Q: How can a binder grip a mostly helical surface where lysines and arginines lie among tyrosines and small residues, so that both charge and nonpolar surface need partners? The target is a protein from the Pseudomonas prophage PssSM-01, and the binder is a nanobody.

Target sequence: MENKVVIKAEMSSEQASALLASLKSEYSAALNEHWYADTYRYVPEQDRHTAIVLKNPAMGAQRRLIGALTYSLKTAK

Starting nanobody: QLQLVESGGGLVQAGGSMRLSCAASRNIAFFVVGWHRQAPGKQRELVAKILLGTTDYADSVKGRFTISRDNTKNTVYLQMNSLKVEDTAVYYCAALDFFTDDLYWGQGTQVTVSS

Folding the sequences together gives this model.
């Protein structure tokens, strides 16, 4: 088990939405860069997304932020 | 399309324990899944959520409730310990598909904590 870094940040829904769009764009670009690379192209598609994220810690962090922002924006009152 | 079915609710004495289940109609390994509750006359509130093994909890339930996931059964659980009367509510499961941003809700299960 690795040590966790916990952050708390308050922002407006407009700021959260803008950050979310930026994070999604970067994440999609990184995923596309790796998707057909020799390292991953023969991993079955149902497992490939996970394999890529495990080898790229920044993508893991981005995915956690994207999920958290999206969930909060969609489940708010 | 995803269907979520909550179960495990009912009547429990204060100080007791109860486990809620949220069974999904298909794989939800990459979904953000959360439990929400709504007490009579109150707004629905987030209780706990889980994303890729990372959990987050409302302050009122920290140390007492645990969210977990069993991907082989497409099920997310909420283990509720040291229950208080103020935990009485309808508990809803929600799941967000990371890829489509589609949000799905279950129908809810009643939890009643008696003193």
């Amino acid at each position: 088990m690795e040590n966790k870094v916990v952050i708390k940040a308050e922002m407006s829904s407009e700021q959260a939405s803008a950050l979310l769009a930026s994070l999604k764009s970067e994440y999609s670009a990184a995923l596309n860069e790796h998707w057909y690379a020799d390292t991953y192209r023969y991993v079955p598609e149902q497992d490939r997304h996970t394999a890529i994220v495990l080898k790229n810690p920044a993508m893991g962090a981005q995915r956690r932020l994207i999920g958290a922002l999206t969930y909060s924006l969609k489940t708010a009152k | 399309q995803l269907q979520l079915v909550e179960s495990g609710g009912g009547l429990v004495q204060a100080g007791g324990s109860m486990r809620l289940s949220c069974a999904a109609s298909r794989n939800i390994a990459f979904f953000v899944v959360g439990w929400h509750r709504q007490a009579p006359g109150k707004q629905r509130e987030l209780v706990a959520k889980i994303l890729l093994g990372t959990t987050d909890y409302a302050d009122s339930v920290k140390g007492r409730f645990t969210i977990s996931r069993d991907n082989t059964k497409n099920t997310v659980y909420l283990q509720m310990n040291s229950l208080k009367v103020e935990d009485t509510a309808v508990y809803y499961c929600a799941a967000l598909d990371f890829f489509t941003d589609d949000l799905y809700w279950g129908q809810g299960t009643q939890v009643t904590v008696s003193s």

A: Each trial is compared with the template, meaning the best design so far. All structures and binding outcomes here are computed predictions rather than laboratory measurements. Numbering is sequential along each chain, with no antibody scheme.

Q: What does L51E in the nanobody's CDR2 do?

A: Predicted affinity is much higher, and this variant becomes the template. Leucine lies against the target's R64 and G67, with a backbone hydrogen bond to R64. Glutamate keeps only the R64 packing, while binder F98 gains contact with G67. The nearby arginines may welcome a negative charge, but no salt bridge appears, so the contacts leave the large gain unexplained.

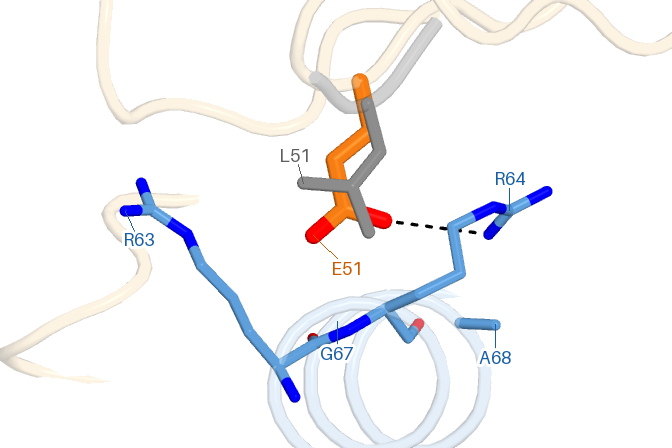
L51E beside target R63, R64, G67 and A68, with the old side chain gray, the new one orange and target residues blue. Throughout, dashed lines are the polar contacts of just the one model drawn; the description keeps to bonds found in a majority of the models.

Q: And V32L, in CDR1?

A: Computed binding goes down sharply. Leucine touches the target's G67 and Y71 just as valine does, but its neighbors rearrange. Binder F30 and E51 gain polar contacts with target R63, while K49, E51 and F98 lose their packing against Y71, R64 and G67, respectively. The longer side chain probably crowds a close fit.

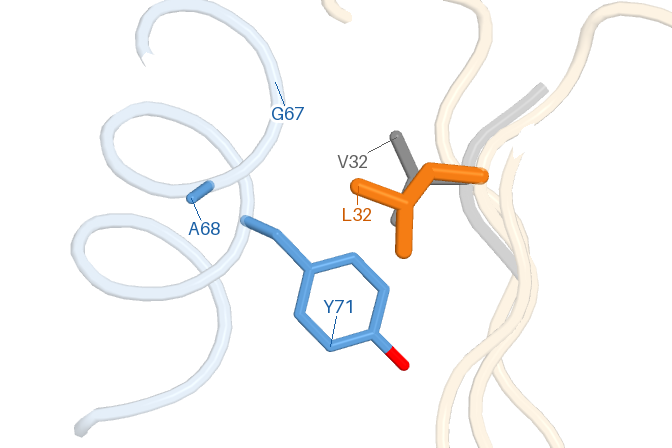
V32L with target G67, A68 and Y71.

Q: How does L96W fare in CDR3?

A: It is strongly disfavored by the calculation. Leucine nestles among the target's T70, Y71 and K74, whereas the tryptophan variant cannot be placed reliably on the target. The double ring may be too bulky for that space.

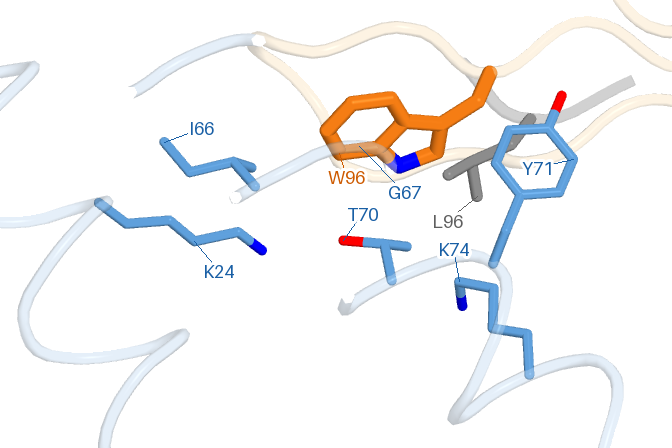
L96W amid target residues including T70, Y71 and K74.

Q: What about adding a methyl group in CDR1, with G34A?

A: That is expected to hurt badly. Glycine's backbone forms a hydrogen bond with target Y71, and with alanine no dependable binding arrangement emerges. Having no side chain here plausibly lets the tyrosine approach the backbone.

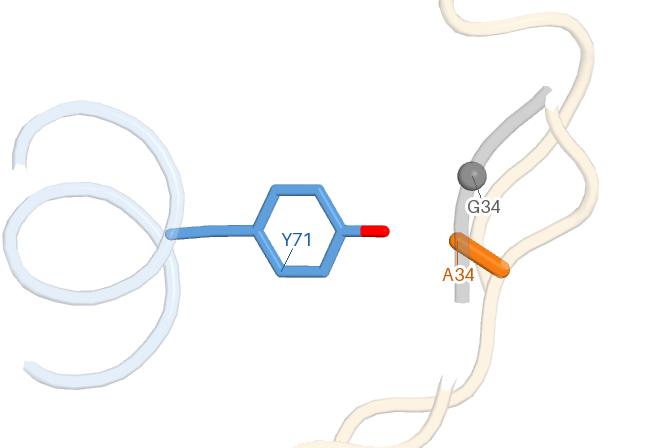
G34A next to target Y71.

Q: Does F99Y in CDR3 change anything?

A: Predicted affinity stays about the same, and the template keeps phenylalanine. Both rings rest on target H49, and tyrosine adds a hydrogen bond to it. That bond may merely repay the cost of taking polar groups out of water.

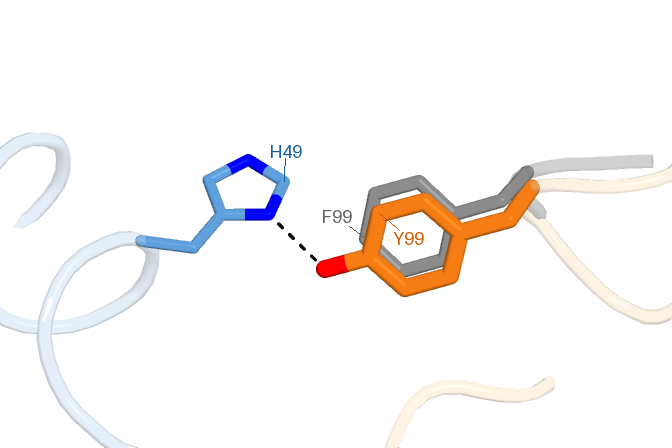
F99Y alongside target H49.

Q: What happens next door, with T100G?

A: Computed binding falls steeply. Threonine has no lasting contact with the target, yet the glycine variant's placement is uncertain, so direct contacts offer no explanation. Glycine might make CDR3 too flexible to hold its shape.

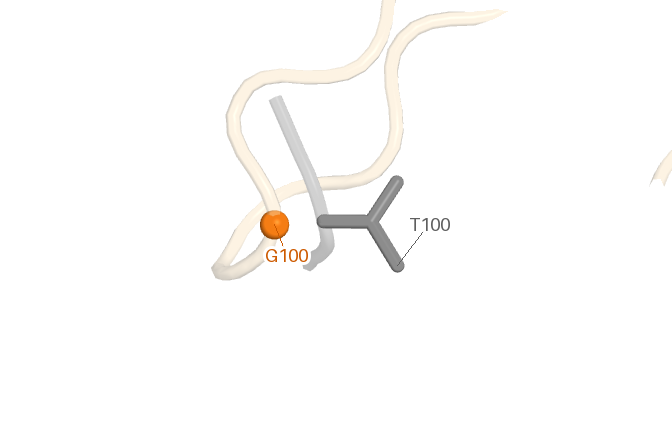
T100G, with no target residue near enough to be drawn.

Q: How does an aromatic ring do in CDR1, with V32Y?

A: It is far inferior by the score. Tyrosine keeps valine's contact with target G67 but leaves Y71 for R63, hydrogen bonding to its backbone. The nanobody shifts, gaining contacts through F30 and L52, but its G34 and K49 let go of Y71, and H36 of T75. The ring seems to push the binder off that patch.

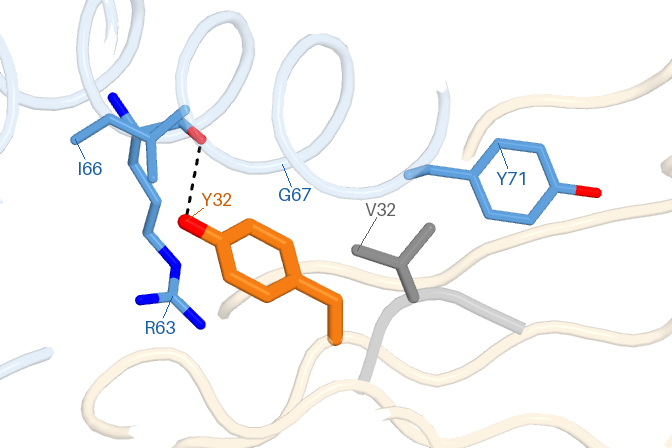
V32Y with target R63, I66, G67 and Y71.

Q: What comes of G34E?

A: Predicted affinity is much lower. The template's backbone hydrogen bond to target Y71 gives way to a complex too uncertain to interpret. Glutamate presumably brings bulk and charge where the tyrosine needs room.

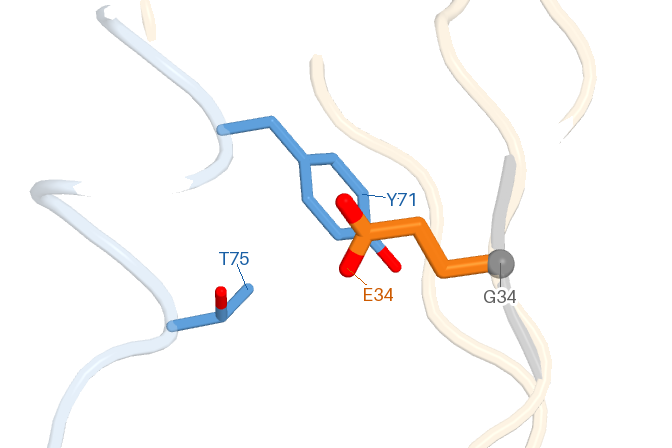
G34E laid onto the template's pose, near target Y71 and T75.

Q: And reversing a charge in CDR3, with D101R?

A: The mutation is expected to hurt. Aspartate forms a salt bridge with target K24. Arginine preserves the T70 packing and the backbone hydrogen bond to K74, but lays a positive side chain against K24. Trading attraction for repulsion is the likely cost.

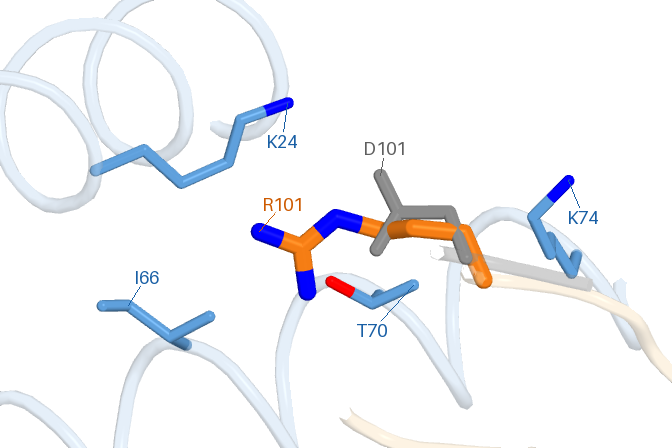
D101R among target K24, I66, T70 and K74.

Q: What does F98D do in the same loop?

A: Computed binding goes down a long way. Phenylalanine spans the target's Y27, R63, I66 and G67. Aspartate offers only a salt bridge to R63, and binder D101 also loses touch with T70. An ion pair apparently cannot replace the ring's broad packing.

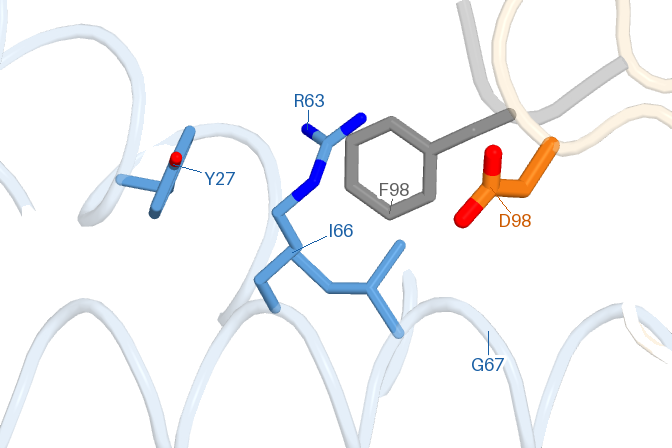
F98D facing target Y27, R63, I66 and G67.

Q: How about V32I?

A: It is disfavored by the calculation. Isoleucine meets the same target residues as valine, G67 and Y71, so the contacts reveal no cause. Taken with leucine and tyrosine, it suggests little room for anything larger than valine.

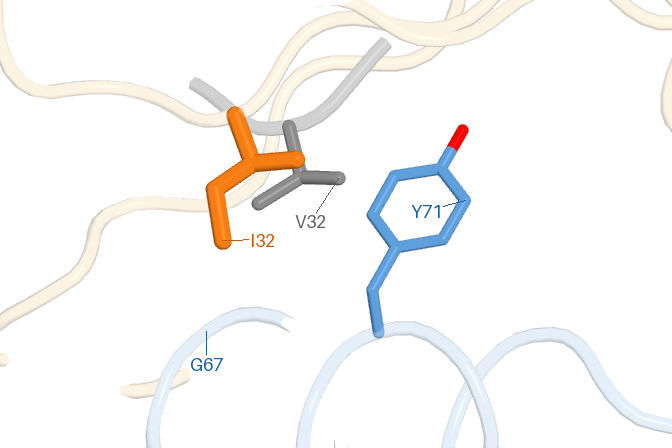
V32I beside target G67 and Y71.

Q: What is the outcome of F30N, in CDR1?

A: Predicted affinity is higher, and N30 joins E51 in the template. Phenylalanine only grazes target R63, while asparagine forms a hydrogen bond with it. A polar partner probably suits this arginine better than a barely used hydrophobic ring.

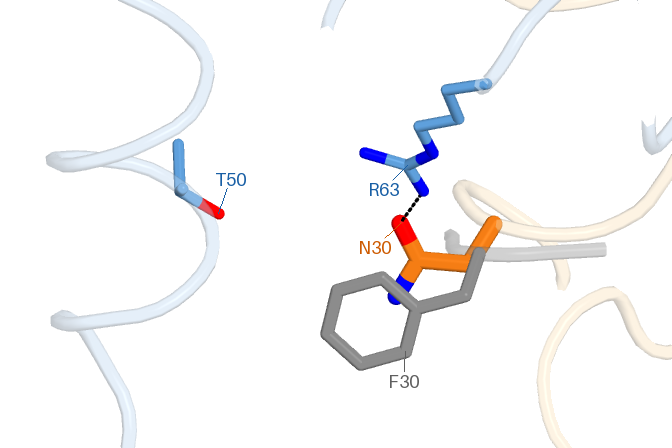
F30N with target T50 and R63.

Q: What if position 98 stays hydrophobic, with F98L?

A: That is much inferior by the score. Leucine retains target G67 but gives up Y27, R63 and I66, and binder L52 loses its packing against R63. Hydrophobicity alone seems insufficient without the ring's reach and flat face.

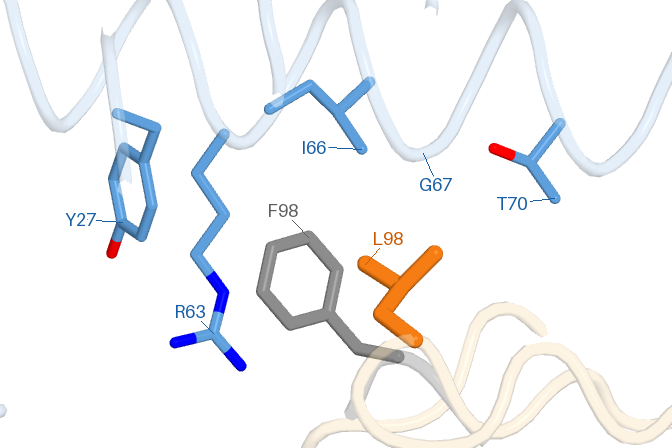
F98L among target Y27, R63, I66, G67 and T70.

Q: And F98P?

A: Computed binding drops heavily. Proline touches target I66 and G67 but misses Y27 and R63. Binder F99 moves from H49 to Y27, and W105 parts from T75. Proline may reshape the loop as well as leave the aromatic ring's space unfilled.

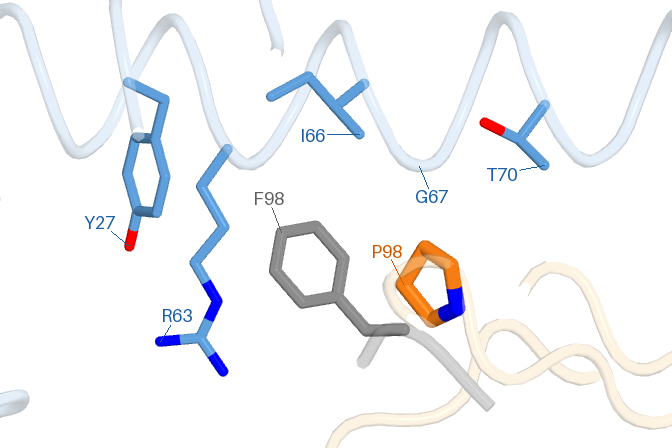
F98P among target Y27, R63, I66, G67 and T70.

Q: Where does G34R land?

A: Predicted affinity is lower. Arginine leans on target Y71 in place of glycine's backbone hydrogen bond, and the nanobody shifts. Its V32 loses G67 and Y71, H36 loses T75, and K49 approaches the similarly charged R64. Binder E51 gains a salt bridge to R63, which may soften the loss. Every side chain tried at 34 appears to disturb the fit around Y71.

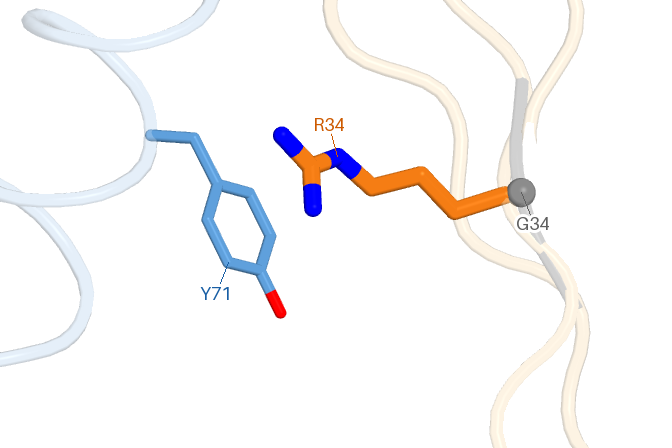
G34R near target Y71, with the old binder laid onto the new pose.

Q: What about A94H, at the base of CDR3?

A: The calculation strongly disfavors it. Alanine just brushes target Y71, and the histidine variant yields no trustworthy complex. There may be too little space for a ring beside the tyrosine.

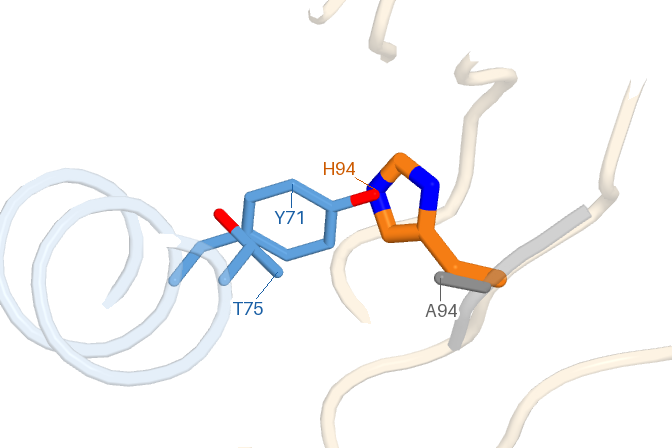
A94H laid onto the template's pose, near target Y71 and T75.

Q: How does E51F in CDR2 compare?

A: It is expected to help, and F51 replaces E51 in the template. Glutamate at this stage touches target R64 and G67, while phenylalanine covers R63 too. Binder L52 gains packing against R64, though T54 loses its own and F98 leaves G67. The ring plausibly suits the arginines' long hydrocarbon stems. Since glutamate outranks leucine, neither charge nor hydrophobicity alone explains this position.

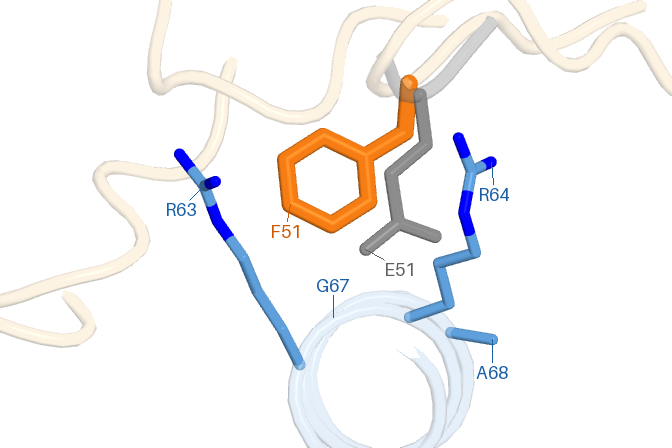
E51F beside target R63, R64, G67 and A68.

Q: What does phenylalanine do in CDR3, with L96F?

A: Predicted affinity is far lower. Leucine in this template contacts target T70 and Y71, and phenylalanine adds K74, while binder K62 comes near the target's positive K8. These changes do not clearly explain so large a loss, but the tryptophan result also points to a poor fit for aromatic bulk.

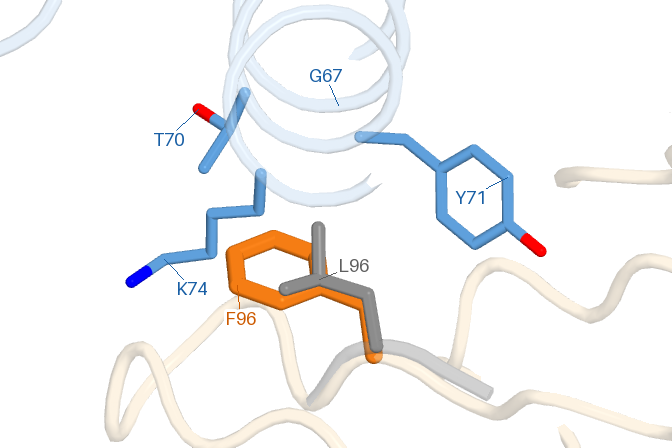
L96F with target G67, T70, Y71 and K74.

Q: And L103H, farther along that loop?

A: It is expected to hurt greatly. Leucine lies against target K74 and T75, whereas histidine leaves the nanobody's placement in doubt. A polar ring may be a poor match for the lysine's stem and the threonine's methyl group.

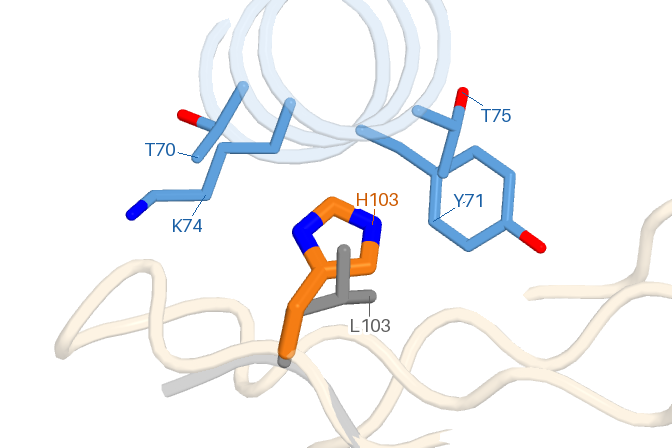
L103H laid onto the template's pose, near target T70, Y71, K74 and T75.

Q: Which design ranks highest overall?

A: The one carrying F30N and L51F relative to the start. Its predicted affinity is far higher than the starting nanobody's, and its interface is modelled with confidence.

Final sequence: QLQLVESGGGLVQAGGSMRLSCAASRNIANFVVGWHRQAPGKQRELVAKIFLGTTDYADSVKGRFTISRDNTKNTVYLQMNSLKVEDTAVYYCAALDFFTDDLYWGQGTQVTVSS

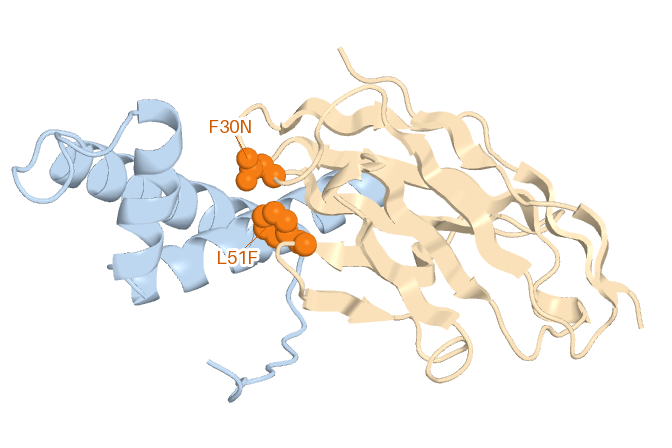
The whole final complex, with the target pale blue, the binder pale orange and the changed side chains N30 and F51 as orange spheres.

Q: So what does this target want from a binder?

A: Around the target's Y71, the predictions favor small binder residues, V32, G34 and A94, with framework H36 supplying a hydrogen bond. They favor phenylalanine at 98 against Y27, R63 and I66, and at 51 across R63, R64 and G67. At 99, phenylalanine and tyrosine serve about equally against H49. Leucine is preferred at 96, against T70 and Y71, and at 103, against K74 and T75. The favored polar partners are N30 for the target's R63 and the acidic D101 for its K24.

The calculations argue against extra bulk at 32, 34, 94 or 96, removing the aromatic ring at 98, glycine at 100, a positive charge at 101 and histidine at 103.